Engineer: The target is a transcription elongation factor from the TACK group: MGRRKRRTITPVRRRRKSAFLRCPSCQHNSITVEVSKKDGKAIIRCYNCGLVREIEMKPGEGKIDAYTRFFDAFIEGQA

The starting antibody Fv, numbered sequentially along each chain, is: VH: EVQLVQSGAEVKKPGESLKISCKGSGYTSTGYWIGWVRQMPGKGLEWMGIIYLSDSYIRYSPSFQGQVTISADKSITTAYLQWSSLKASDTAMYYCARNTDRAIMAYWGQGTLVTVSS VL: DIVMTQTPLSSPVTLGQPASISCRSSQSLPKGAGGPRLSWLQQRPGQPPRLLIYDASNRDSGVPDRFSGSGAGTDFTLKISRVEAEDVGVYYCMQHLQMPYTFGGGTKVEIK

Predicted structure:
């Protein structure tokens, strides 16, 4: 059996936001979090399976905090 | 209320180009996917591909890669499906669909009938 | 790609009697929070598809409770407890665990 061809891409230093996060639905590392400070909301999107969720940001939360809260709720069947 | 309104029916000849549209209303957000689905006369549904309006990220079904172009203009919440050279076998109904927070392809456009004949 | 297989191809049903439609996926659709990534669509004659069931068992808004979805792994079922005239049409399952999304071949429900 031949080796799986997976192109390893060394991150190019540019204006990077954050690394892709693990999707609780498809398990692929394709989640991004987009925050709208004006609306107080975060939009969580998976580029692999198309999961999209909008959640309310809590005061003092960053992207990772919102993602973690979403992930836990999703696993418990509440998101 | 989210609605998807597609451009009107088209009658074309083989070799002609065509661009059909799917305009969303009810929200100004571009943080959603719009998918395209083909239904040939008397046949089932075929997923063609999908676009995320915010950044125009596209995935095609392997069966349609290189056969059509999906694009968007997020300033007017519109997705497009485009052929550079139509074939008679492109005769079909074409639907667009959008997800909700909970469900994929929860909203559907009314369809655009494309007829390609000599 | 995940292949979706529906049976039967046609389901003629006496008005008021139940109908049952089967959908099988070529690989497991894991149960995540909310349920497996499997939807059921209804297409009435001359109309666009309509979402009925998402995540295998959740009815979409406005869908009558005579429609129910169930299943896990590779085997899923849509049931109509009492078929009404307005239920005539073609029913499709669709997986959205991963792109490309794929549909079953459809099951035509008709009144005999």

Analyst: All structures and binding effects here are predictions rather than measurements, and may be mistaken.

Engineer: Which word fits the binding of VH Tyr52Asp/VL Met99Trp: stronger or weaker?

Analyst: Far weaker, by prediction, so the starting design remains our template. VH Tyr52 rests against target Arg45, while VL Met99 touches target Asn48 and pairs with its backbone. The mutant has no reliable placement on the target. Lost aromatic packing or the bulk of tryptophan could be responsible.

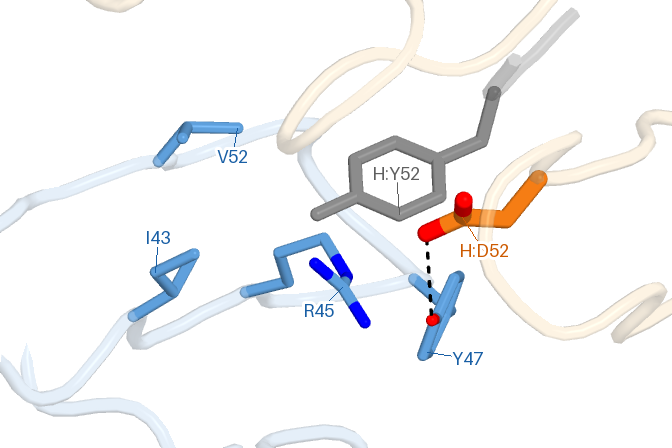
VH Tyr52Asp near target Arg45 and Tyr47, with the old side chain gray, the new one orange and target residues blue. In every panel, a dashed line is a polar contact in that particular model; the text counts only contacts that most of the models share.

Engineer: What happens to binding with VH Trp33Arg/Asp101Gln?

Analyst: It is predicted to fall sharply. VH Trp33 lies against target Arg45, Tyr47 and Gly50, hydrogen-bonding to the Gly50 backbone, and the VH Asp101 backbone bonds to target Arg53. The new contacts are uncertain. Arginine might repel target Arg45, but neither replacement is tested alone.

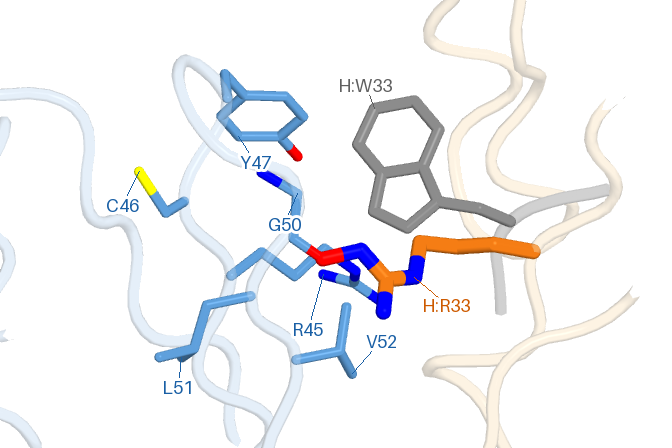
VH Trp33Arg with target Arg45, Tyr47 and Gly50.

Engineer: How would you describe the impact of VH Arg102Asp?

Analyst: Strongly negative, as modelled. VH Arg102 only grazes target Arg53, yet the mutant cannot be placed with confidence. Aspartate would ordinarily suit a neighbouring arginine, so the contacts do not explain this.

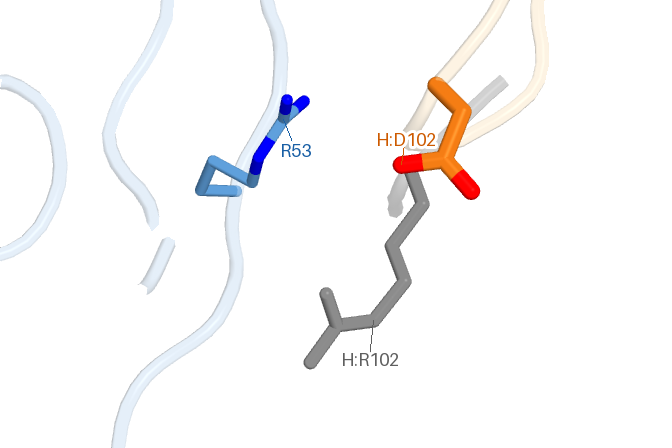
VH Arg102Asp with target Arg53.

Engineer: Does VH Tyr52Val/Ser54Gly/Arg59Ser give a better or a worse binder?

Analyst: A much worse one is predicted, with no dependable bound arrangement. In the template, VH Ser54 brushes target Glu34, and VH Arg59 brushes target Tyr47 and Asn48. VH Tyr52 has the firmer contact, with target Arg45, which valine may be too short to keep, though any of the three could matter.

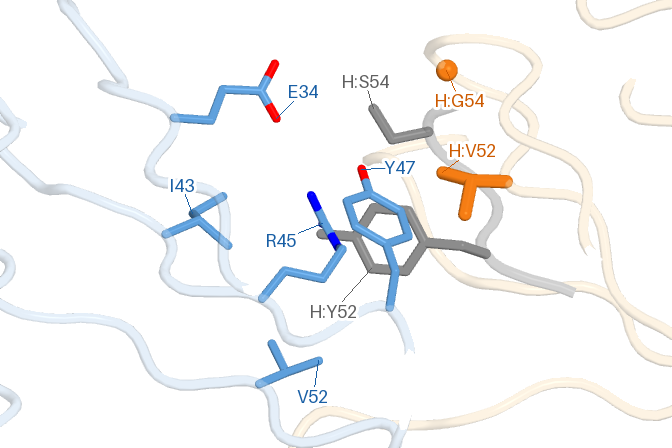
VH Tyr52Val/Ser54Gly with target Glu34, Ile43, Arg45 and Tyr47.

Engineer: Does VH Tyr32Phe/VL Ala33Pro/VL His96Asp weaken binding, or not?

Analyst: Yes, predicted binding is weaker. VH Tyr32 has no lasting contact, VL Ala33 sits against target Phe74, and VL His96 skims target Cys49. Proline might distort its loop, but the mutant's geometry is too uncertain to tell.

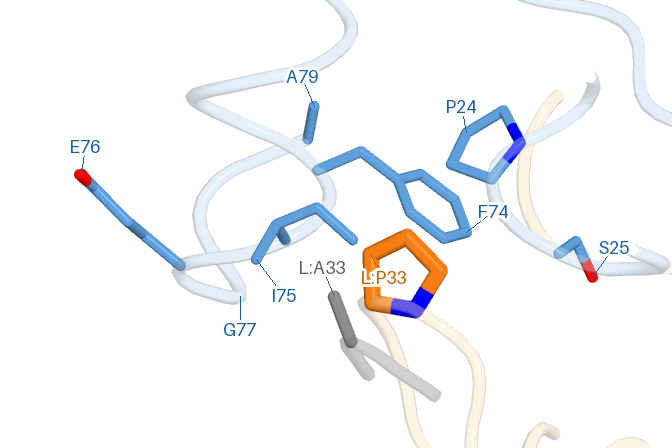
VL Ala33Pro, overlaid on the template's pose, with target Pro24, Phe74 and Ile75.

Engineer: Is VH Tyr57Met/VH Asp101Ile/VL His96Ile neutral for binding?

Analyst: No, it is computed to be detrimental, and no trustworthy complex emerges. Methionine removes the VH ring that meets target Tyr47, a plausible cost. The other replacements alter residues that bond to target Arg53 and lightly touch target Cys49, so the cause stays open.

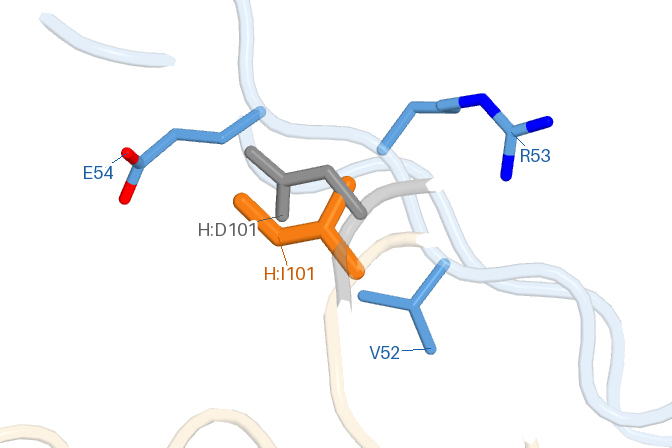
VH Asp101Ile with target Val52, Arg53 and Glu54.

Engineer: Stronger or weaker for VH Ser54Tyr/VH Thr100Phe/VL Met99Asn?

Analyst: Much weaker, in the prediction. VH Ser54 hardly reaches the target and VH Thr100 makes no steady contact, whereas VL Met99 lies along target Asn48. The added rings may crowd their loops, or asparagine may lose methionine's packing, but the new contacts are unresolved.

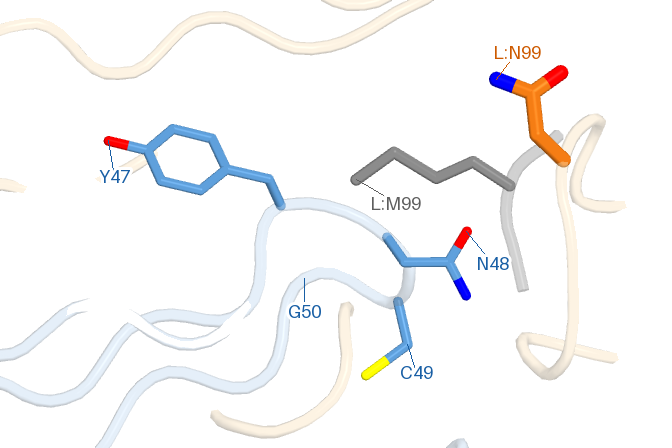
VL Met99Asn, overlaid on the template's pose, with target Tyr47, Asn48 and Cys49.

Engineer: What does VL Ala33Ile/Gln98Tyr do to binding?

Analyst: It is expected to go down, leaving the template unchanged. VL Ala33 meets target Phe74, and VL Gln98 just reaches target Asn48 and Cys49. Both replacements add bulk, but without a credible placement, crowding is only a guess.

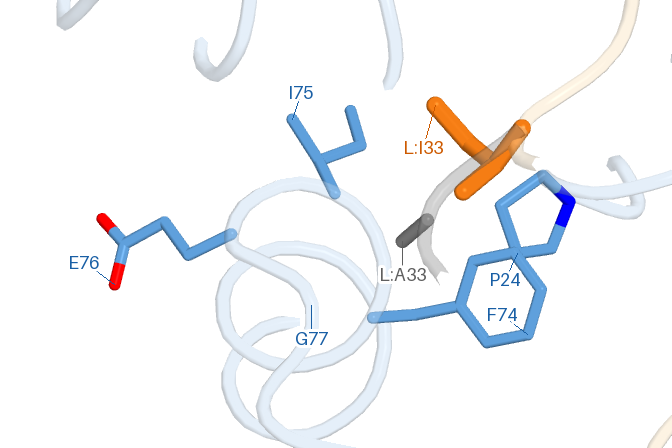
VL Ala33Ile with target Pro24, Phe74 and Ile75.

Engineer: What is the impact of VH Gly31Tyr/VH Arg102Asp/VL Pro30Lys?

Analyst: Positive, as predicted by the comparison, and this becomes the template. VH Gly31 scarcely touches target Val52, whereas tyrosine lays its ring against target Glu34 and Ile43. Neither VH Asp102 nor VL Lys30 has a steady contact. Nearby, VL Lys31 now meets target Cys26, and VL Gly32 and Ala33 form backbone hydrogen bonds with target Ser25 and Pro24, respectively. VH Asp55 loses its bond to target Tyr47.

No single replacement earns the credit. Since VH Arg102Asp fares so poorly alone, its partners seem to offset or alter its effect.

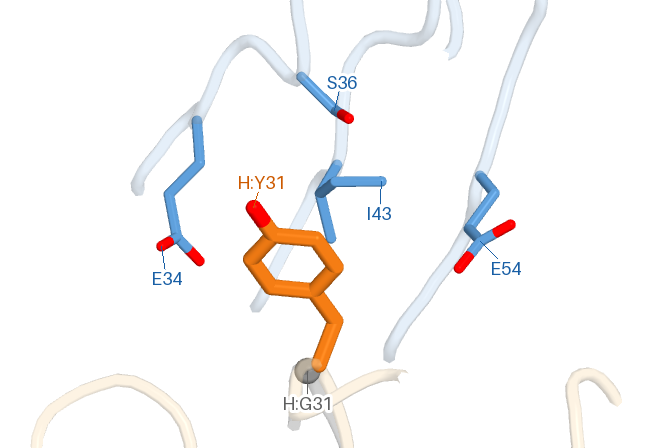
VH Gly31Tyr with target Glu34, Ser36, Ile43 and Glu54.

Engineer: Is the binder better or worse with VH Ser29Lys/Ile104Pro?

Analyst: Better, by prediction, and both replacements join the template. Where VH Ser29 only brushes target Glu54, the longer, positive lysine forms a salt bridge, despite the like charge of target Lys41 nearby. Proline gives up the contact of VH Ile104 with target Gly50. The bridge may outweigh these costs, although it is not isolated.

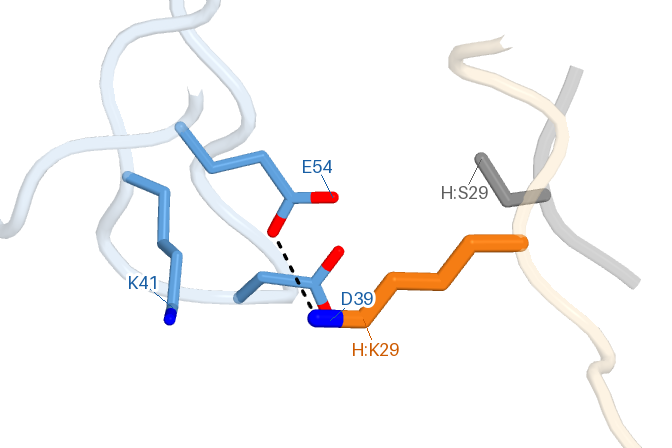
VH Ser29Lys with target Asp39, Lys41 and Glu54.

Engineer: Does VL Gly32Ser make the binder weaker, or not?

Analyst: Yes, weaker as modelled, so glycine stays. Serine hydrogen-bonds to the backbones of target Pro24 and Ser25 and touches target Gln27. However, glycine's backbone pairing with target Ser25 disappears, as does that of VL Ala33 with target Pro24. The new contacts appear to be a poor exchange for that close main-chain fit.

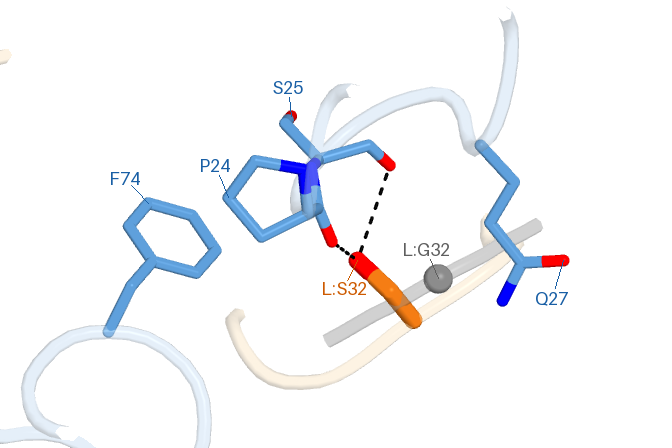
VL Gly32Ser with target Pro24, Ser25 and Gln27.

Engineer: Is VH Pro104His a neutral change?

Analyst: No, it is predicted to be beneficial, and it enters the template. Neither residue holds a contact with the target. Elsewhere, VH Tyr31 gains a hydrogen bond to target Asp39 and packing against target Glu54, while VH Arg59 bonds to the backbone of target Tyr47. The effect looks indirect, perhaps through a change in loop shape.

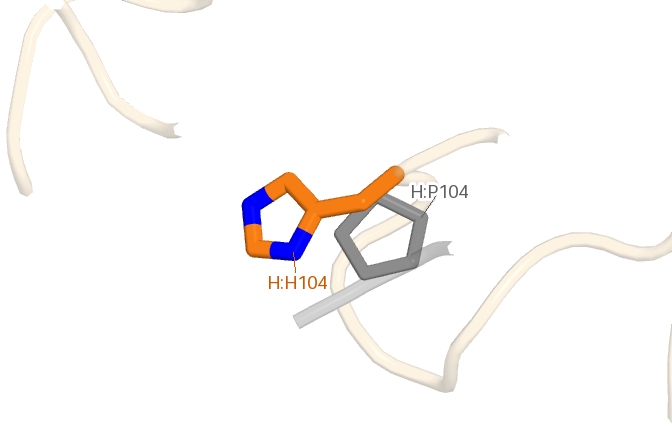
VH Pro104His, with no target residue close enough to be drawn.

Engineer: Which describes binding with VL Tyr101Thr: stronger or weaker?

Analyst: Far weaker, as computed. VL Tyr101 presses against target Cys49 and hydrogen-bonds to its backbone, while threonine, presumably too short, does neither. The losses extend to VH: Asp101 gives up its backbone pairing and packing with target Val52, and Asp102 loses the salt bridge it makes to target Arg53 in the current template. The tyrosine may therefore also support that VH loop.

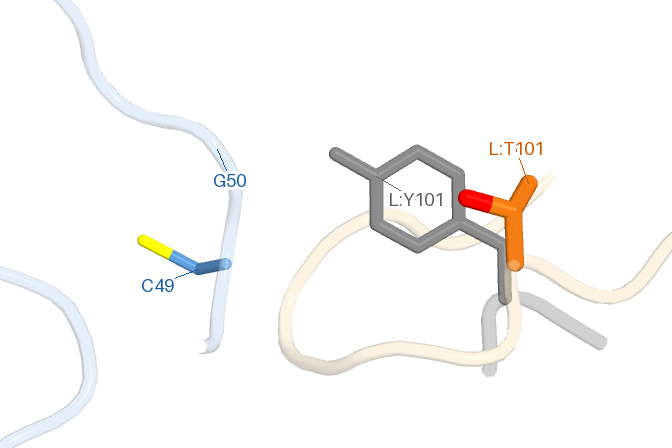
VL Tyr101Thr with target Cys49 and Gly50.

Engineer: What happens to binding with VH Asp55Ser/VL Leu97Asp?

Analyst: It is expected to drop steeply. VH Asp55 forms a salt bridge with target Arg45, and VL Leu97 covers target Cys26. The mutant has no convincing bound position. Removing a complementary charge and putting a charge at a nonpolar contact could both contribute.

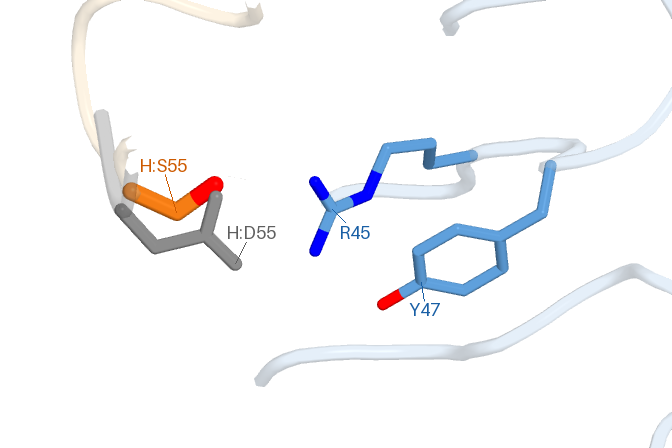
VH Asp55Ser, overlaid on the template's pose, with target Arg45 and Tyr47.

Engineer: How would you describe the effect of VH Tyr52Arg/Arg59Trp?

Analyst: Strongly negative in the prediction, so the template stands. VH Tyr52 leans on target Arg45, and VH Arg59 bonds to the backbone of target Tyr47. The new contacts cannot be trusted. Losing the ring would fit the aspartate, valine and arginine mutants at VH 52, although each carries other replacements.

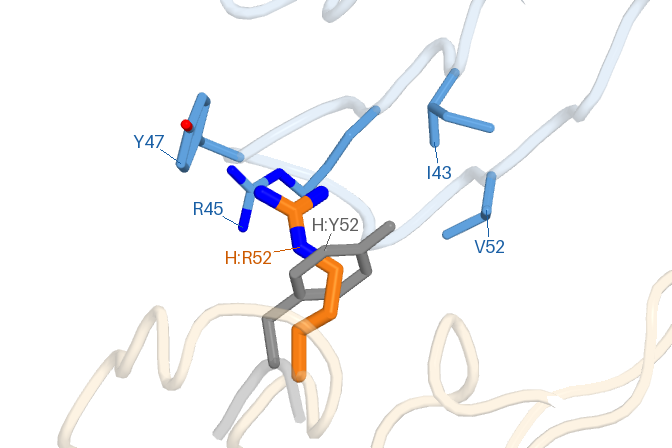
VH Tyr52Arg, overlaid on the template's pose, with target Ile43, Arg45 and Tyr47.

Engineer: Which design ranks highest overall?

Analyst: The one carrying VH Ser29Lys/Gly31Tyr/Arg102Asp/Ile104His and VL Pro30Lys. It is predicted to bind far better than the start, with a confidently modelled interface: VH: EVQLVQSGAEVKKPGESLKISCKGSGYTKTYYWIGWVRQMPGKGLEWMGIIYLSDSYIRYSPSFQGQVTISADKSITTAYLQWSSLKASDTAMYYCARNTDDAHMAYWGQGTLVTVSS VL: DIVMTQTPLSSPVTLGQPASISCRSSQSLKKGAGGPRLSWLQQRPGQPPRLLIYDASNRDSGVPDRFSGSGAGTDFTLKISRVEAEDVGVYYCMQHLQMPYTFGGGTKVEIK

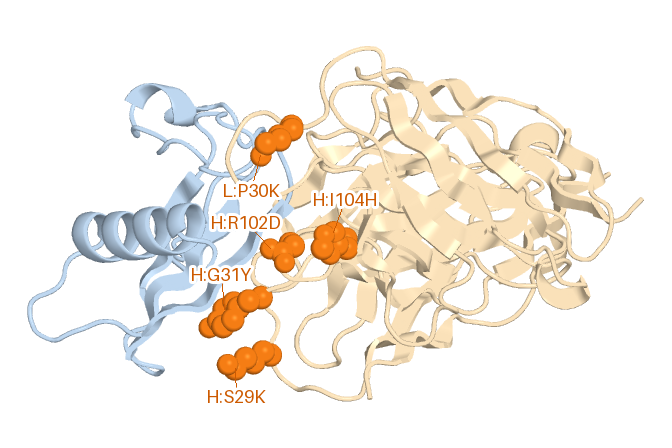
The final complex, with the target pale blue, the binder pale orange and side chains that differ from the start as orange spheres.

Engineer: What does this target want from a binder?

Analyst: The predictions favor aromatic side chains at VH 31, 33, 52 and 57, covering target Ile43, Arg45, Tyr47 and Gly50, plus VL Tyr101 at target Cys49. Complementary charges surround them: VH Lys29, Asp55 and Asp102 face target Glu54, Arg45 and Arg53, respectively. Nonpolar VL Leu97 suits target Cys26, and small VL Ala33 suits target Phe74 and Ile75.

They also favor preserving the backbone hydrogen bonds of VL Gly32, Ala33 and Met99 and of VH Asp101, with histidine preferred over proline at VH 104. The clearest things to avoid are serine at VL 32, threonine at VL 101, and VH Asp102 introduced alone. Less certainly, the combined mutants argue against stripping the rings or the negative charge from around target Arg45.